Mutations in a minibinder against an archaeal helix-turn-helix protein

The target is a helix-turn-helix type 11 domain-containing protein from Archaea.

Target sequence: MLTEIFASRKHTELLEFLLENRDKIFTQSKLSEYLRCSPSTISRVVDNLKREGIILEERLGTQLKIIALNLEREKVKILIDFYERMKKCEK

Starting minibinder sequence: NNVMAEADDLFAELWQIAKDKGVDQALKDYLGGVERDLKALIRRVEAQKISEARKERKREYLRKILPVVKAEFLEKVEAFLKRKAQ

Here is the predicted structure of the unmutated complex.
């Protein structure tokens, strides 16, 4: 579980970005731009986090993927609480 | 460059339509396709064997997609036009 969720710097960067924007949705293309990574890199990271139940993905046609945190999953609620508590410790 | 590859593909398609039919028609055609796909996803939610409360949360999520896609699309058009003006 943890080694798959935090498998690389880009996994952690995407997860942190989504946790900071927990109520928002994004295209995969926009996430690639924000994280400054290739389409293949963002696709692999998204696939891993989807497999772990962290994100939702909707495909529209062949080119458009819509990404958001799976806010209904207990894992995601725990991650949100963890992230918020860690941020308070860094003050 | 690779970060922009997927965006360049969408933009190239939009640009060709825009040159042929204008930006407004290109936007309409693109969003029409997106809306059709979203309607199909909503129909699948209606067919799921889950509570009405969960269906409503899924519907709300899907309804938010079109404005996000439209906003991103317009942002790409604006960025491209600014580059061409230079």
């Amino acid at each position: 579980m943890l080694t798959e969720i935090f498998a690389s710097r880009k996994h952690t960067e995407l997860l942190e970005f989504l946790l900071e924007n927990r109520d928002k949705i994004f295209t995969q293309s926009k996430l690639s731009e924000y994280l400054r990574c290739s389409p293949s890199t963002i696709s692999r990271v998204v696939d891993n986090l989807k497999r772990e139940g962290i994100i939702l993905e909707e495909r529209l046609g062949t080119q458009l993927k819509i990404i958001a945190l799976n806010l209904e999953r207990e894992k995601v609620k725990i991650l949100i609480d963890f992230y918020e508590r860690m941020k308070k410790c860094e003050k | 460059n690779n970060v922009m590859a997927e965006a360049d593909d969408l933009f190239a398609e939009l640009w060709q339509i825009a040159k042929d039919k204008g930006v407004d028609q290109a936007l309409k055609d693109y969003l029409g396709g997106v809306e059709r796909d979203l309607k199909a996803l909503i129909r699948r939610v209606e067919a799921q064997k889950i509570s009405e409360a969960r269906k409503e949360r899924k519907r709300e999520y899907l309804r938010k997609i079109l404005p996000v896609v439209k906003a991103e699309f317009l942002e790409k058009v604006e960025a491209f036009l600014k580059r061409k003006a230079q």

All structures and changes in binding described here are computed, and none has been measured.

1. What happens when the starting binder's valine 3 is changed to isoleucine and glutamine 48 to glutamate? Val3, in helix 1, rests on target Cys37, while Gln48, in a loop, has no lasting contact. Predicted affinity stays about the same, so the starting design remains the current lead. Neither new residue engages the target, and binder Arg54 loses its salt bridge to target Glu72, suggesting that both lost contacts are dispensable.

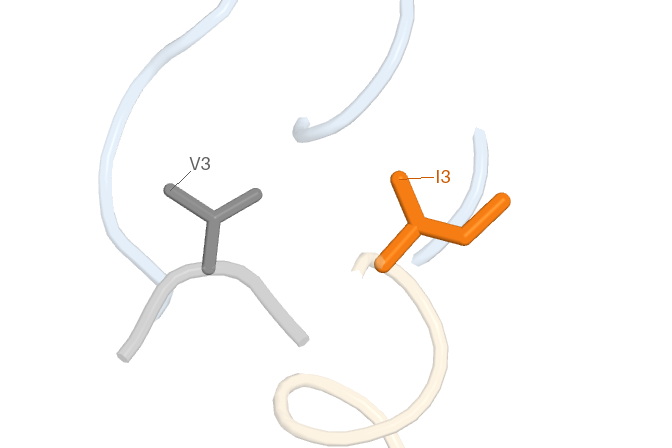
Valine 3 to isoleucine, with the old binder overlaid on the new pose, the old side chain gray and the new orange; target residues, blue in close-ups, are too distant to appear. These views use one predicted model apiece and draw its polar contacts as dashes; some don't hold up in repeat predictions, and the text doesn't count them.

2. Binder Glu72, in helix 3, lies against target Thr27 and hydrogen-bonds to it. What does shortening glutamate 72 to aspartate do? The modelled interaction gets stronger, and this mutant becomes the current lead. Asp72 keeps both contacts. Binder Val34 now meets target Leu60, binder Tyr61 trades target Ala68 for Leu56, and binder Leu62 leaves target Glu58. The shorter acid may let the helices settle more comfortably.

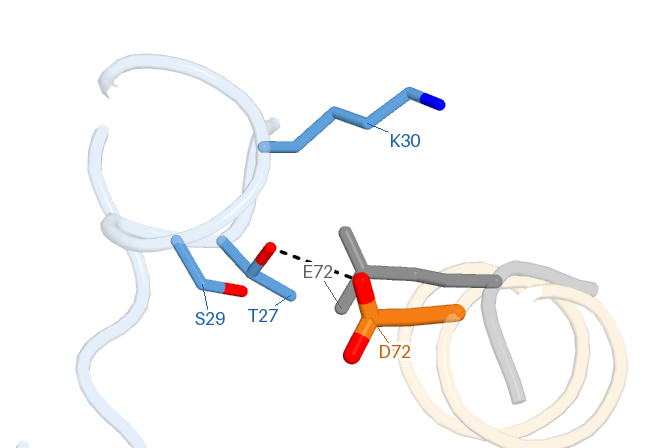
Glutamate 72 to aspartate, beside target Thr27, Ser29 and Lys30.

3. In helix 1, binder Leu10 grazes target Thr62 and Gln63; in helix 2, Asp37 touches target Leu60 and hydrogen-bonds to the Gly61 backbone. How does changing leucine 10 to histidine and aspartate 37 to leucine turn out? Predicted affinity falls sharply, and the mutant is dropped. No reliable bound arrangement emerges. A leucine side chain cannot make aspartate's hydrogen bond, a plausible cause, although His10 may share the blame.

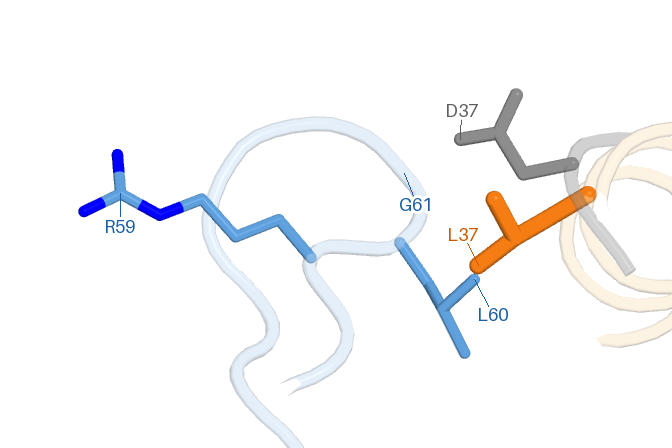
Aspartate 37 to leucine, overlaid on the earlier pose near target Arg59, Leu60 and Gly61.

4. What follows from changing arginine 54 to histidine and leucine 66 to methionine, both in binder helix 3? Arg54 only brushes target Glu72, and Leu66 has no regular partner on the target. Predicted affinity rises, and both mutations enter the current lead. Neither new residue makes a lasting target contact, and binder Leu38 loses touch with target Leu60. The contacts do not explain the gain, and neither mutation can be credited alone.

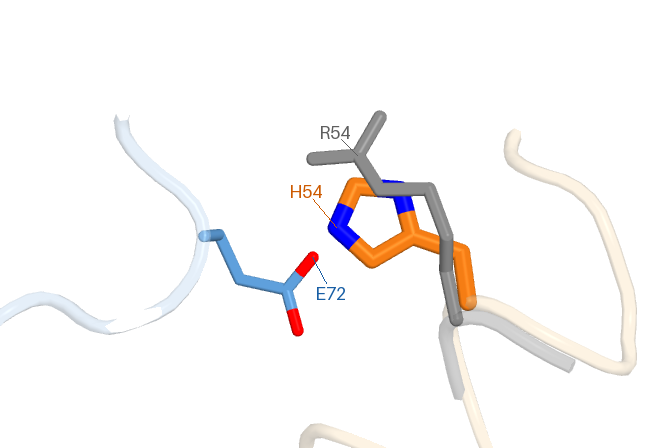
Arginine 54 to histidine, near target Glu72.

5. Binder Gly33, in helix 2, just reaches target Gly61. Does changing glycine 33 to alanine matter? The modelled interaction is essentially unchanged, and the current lead keeps glycine. Ala33 makes the same glancing contact, so the extra methyl group seems to fit without adding useful packing.

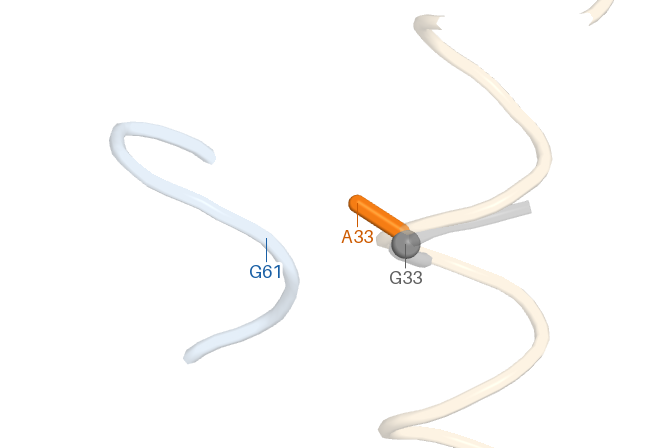
Glycine 33 to alanine, next to target Gly61.

6. In binder helix 2, Tyr30 skims target Leu64, while Asp37 holds target Leu60 and the Gly61 backbone. What is the effect of tyrosine 30 to leucine with aspartate 37 to asparagine? The modelled interaction gets much weaker, and the current lead stands. The mutant cannot be placed on the target with confidence. Asparagine lacks the charge that may strengthen the backbone hydrogen bond, and leucine removes a polar group at position 30; either could be responsible.

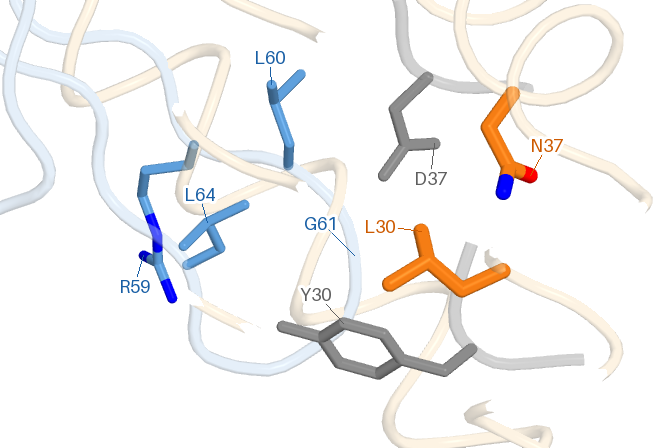
Aspartate 37 to asparagine and tyrosine 30 to leucine, overlaid on the earlier pose near target Arg59, Leu60, Gly61 and Leu64.

7. What if the only mutation is tyrosine 30 to glutamate, replacing the binder ring that skims target Leu64? Predicted affinity rises greatly, making this the current lead. Glu30 nestles against the target's Gly61, Thr62 and Gln63, hydrogen-bonding to the backbone of the latter two and to the Thr62 side chain. Elsewhere, binder Leu38 regains target Leu60, and hydrogen bonds link binder Tyr61 to target Glu58 and binder Lys64 to the target's Asp23 backbone. Binder Val69 leaves target Leu64, and binder Asp72 leaves target Thr27. A polar side chain less bulky than tyrosine probably suits this loop and lets the wider interface adjust.

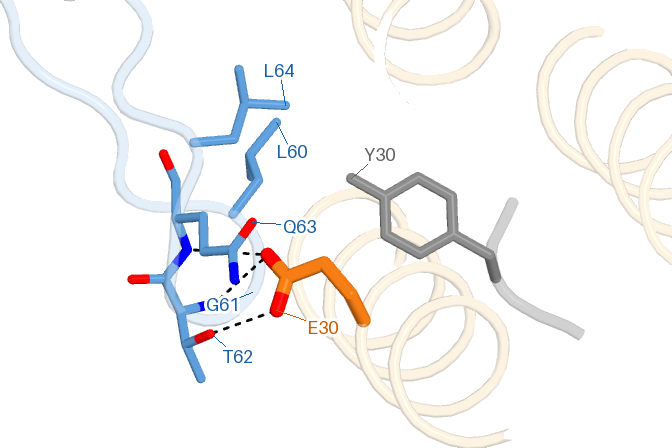
Tyrosine 30 to glutamate, with the old binder overlaid on the new pose beside target Leu60 through Leu64.

8. Binder Arg57, in helix 3, leans on target Glu72 and forms a salt bridge with it. How does arginine 57 to glutamine fare? Predicted affinity holds level, and the mutation is not kept. Gln57 scarcely reaches target Glu72, but binder His54 gains a hydrogen bond to that residue and binder Lys58 a salt bridge. These neighbours may compensate for the arginine.

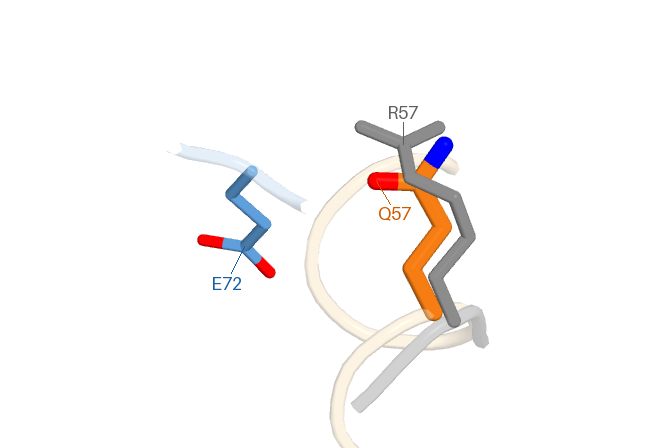
Arginine 57 to glutamine, near target Glu72.

9. What comes of changing histidine 54 to glutamate, where binder helix 3 lightly touches target Glu72? There is little change in the modelled interaction, so His54 stays. Glu54 makes no persistent target contact, and probably lies too far from the target's acid for repulsion to matter.

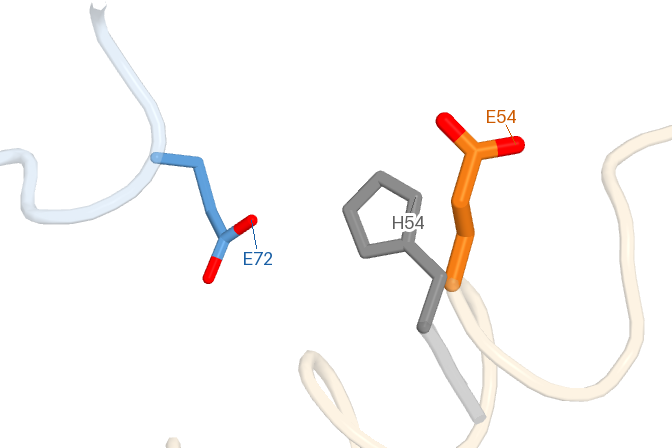
Histidine 54 to glutamate, near target Glu72.

10. In helix 3 of the current lead, His54 grazes target Glu72 and Asp72 rests against target Leu64. How does the binder respond to histidine 54 to asparagine plus aspartate 72 to leucine? Predicted affinity falls steeply, and both are discarded. Asn54 has no stable target contact, Leu72 still meets target Leu64, and binder Lys76 gains a hydrogen bond to target Gln63. These contacts do not account for the loss. Since position 54 tolerates glutamate, removing the short acid at 72 is the likelier cause, though it is not tested alone.

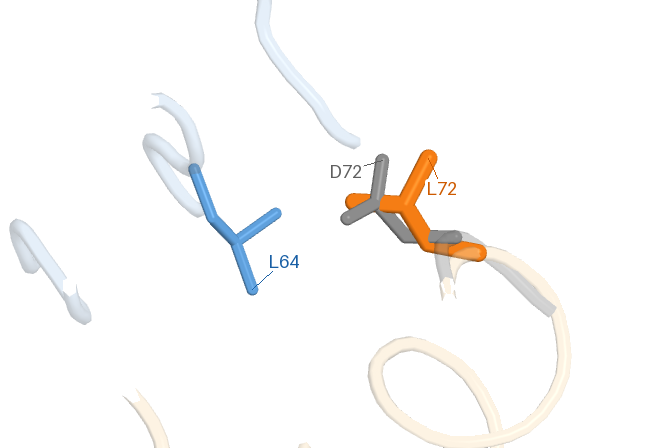
Aspartate 72 to leucine, beside target Leu64.

11. Binder Glu30, in helix 2, lies along the target's Gly61 to Gln63 loop and hydrogen-bonds to it. What does glutamate 30 to serine do? The modelled interaction stays about as strong, and the current lead retains glutamate. Ser30 has no lasting target contact. Glutamate's hydrogen bonds therefore seem dispensable, and its earlier advantage may owe much to removing the tyrosine ring while staying polar.

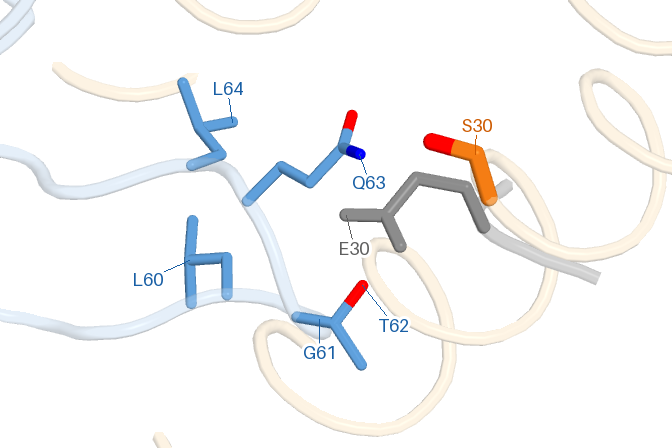
Glutamate 30 to serine, beside target Leu60 through Leu64.

12. What happens when glutamate 30 to tyrosine is paired with valine 45 to tyrosine in binder helix 2? Glu30 bonds to target Thr62 and Gln63, whereas Val45 has no steady partner. Predicted affinity hardly moves, and neither mutation is adopted. Tyr30 lies against target Gln63, Tyr45 hydrogen-bonds to target Glu58, and binder Val68 loses target Ile66. The new bond may offset the cost of restoring Tyr30, but the two effects cannot be separated here.

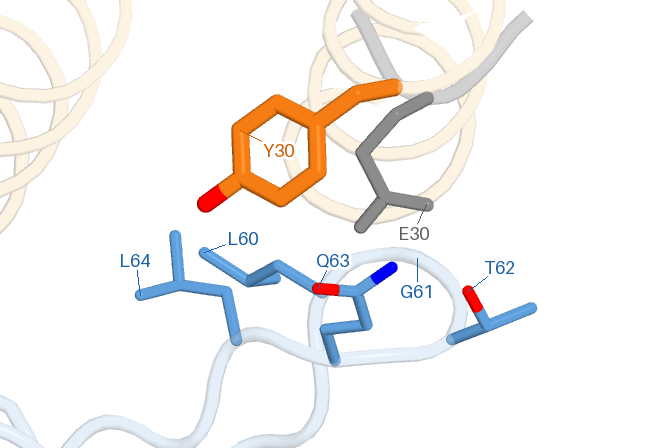
Glutamate 30 to tyrosine, beside target Leu60 through Leu64.

13. Starting again from binder Glu30 and its hydrogen bonds to target Thr62 and Gln63, what results from glutamate 30 to isoleucine? The modelled interaction gets far weaker, so the current lead is unchanged. Ile30 finds no stable contact, and the binder shifts. In helix 1, binder Asp8 hydrogen-bonds to target Ser29, and Leu10 meets target Gln63 and Leu64. Binder Tyr61 and Lys64 lose their hydrogen bonds to the target, and Val68 leaves target Ile66. Because serine is tolerated, the likely problem is a branched, nonpolar side chain beside a polar loop.

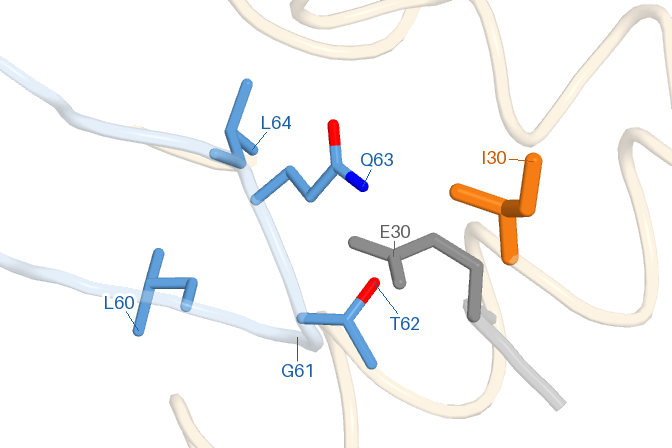
Glutamate 30 to isoleucine, beside target Leu60 through Leu64.

14. Binder Leu38, in helix 2, sits against target Leu60. Does enlarging leucine 38 to phenylalanine make a difference? Predicted affinity is much the same, and leucine is retained. Phe38 touches the same residue, suggesting that either hydrophobic side chain covers it adequately.

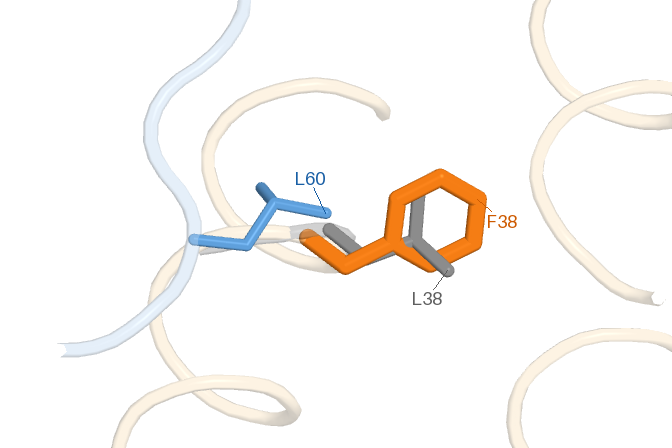
Leucine 38 to phenylalanine, next to target Leu60.

15. How does glycine 33 to glutamate play out, at the spot where binder helix 2 brushes target Gly61? The modelled interaction gets neither clearly stronger nor weaker, and Gly33 stays. Glu33 only grazes target Gly61 and Thr62, so its charge probably remains mostly in solvent.

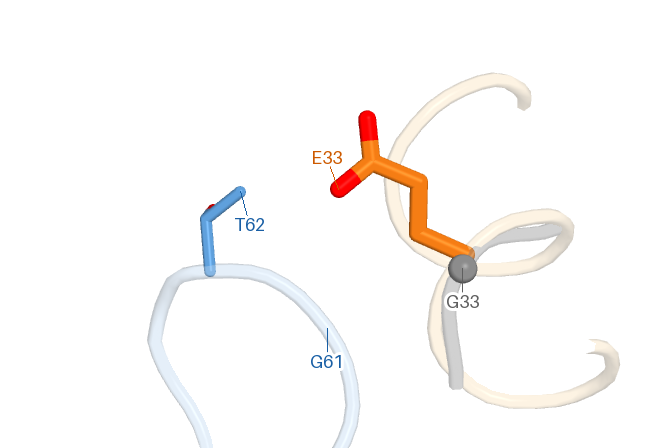
Glycine 33 to glutamate, near target Gly61 and Thr62.

16. Binder Lys76, in helix 3, makes faint contact with target Gln63. What is the result of lysine 76 to threonine? Predicted affinity remains about level, and the mutation is left out. Thr76 has no consistent target contact, implying that the lysine contributes little in this arrangement.

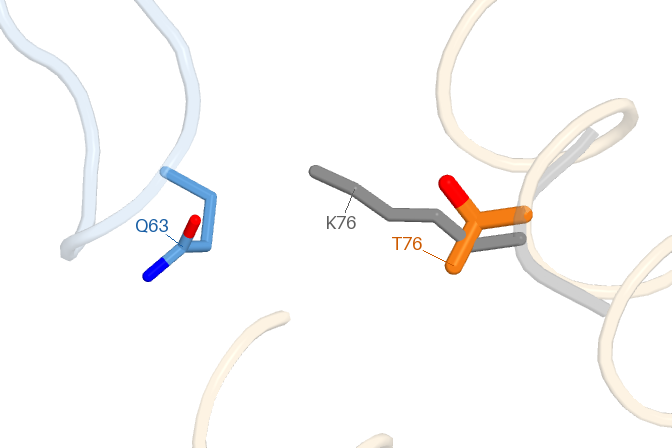
Lysine 76 to threonine, near target Gln63.

The best design overall is mutant 7, with a confidently modelled interface and predicted affinity far above that of the start. It carries tyrosine 30 to glutamate, arginine 54 to histidine, leucine 66 to methionine and glutamate 72 to aspartate.

Final sequence: NNVMAEADDLFAELWQIAKDKGVDQALKDELGGVERDLKALIRRVEAQKISEAHKERKREYLRKIMPVVKADFLEKVEAFLKRKAQ

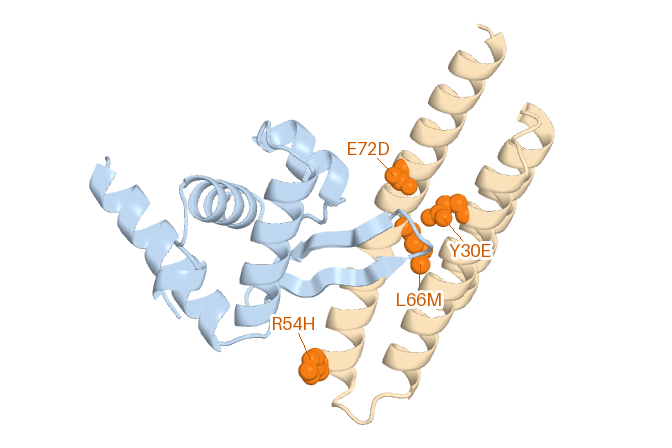
The final complex, with the target pale blue, the binder pale orange and side chains that differ from the start as orange spheres.

The predictions favor a binder whose helices 2 and 3 cover the target's hydrophobic strand residues and nearby Ile25. Binder Val34 and Leu38 meet target Leu60, with phenylalanine also acceptable at 38, while binder Tyr61, Ile65 and Val68 together cover target Ile25, Leu56 and Ile66. Polar links surround this patch: binder Tyr61 to target Glu58, Lys64 to the target's Asp23 backbone, Glu75 to target Lys30, and the replaceable Arg57 to target Glu72.

Beside the target's Gly61 to Gln63 loop, the predictions favor glutamate or serine at binder position 30 and disfavor isoleucine, with tyrosine keeping pace only alongside Tyr45. They prefer aspartate to glutamate at binder position 72. Keeping Asp37 and avoiding leucine at 72 also look prudent, although that evidence comes from paired mutations. Binder positions 33, 54 and 76 tolerate the single mutations tried, with no predicted gain.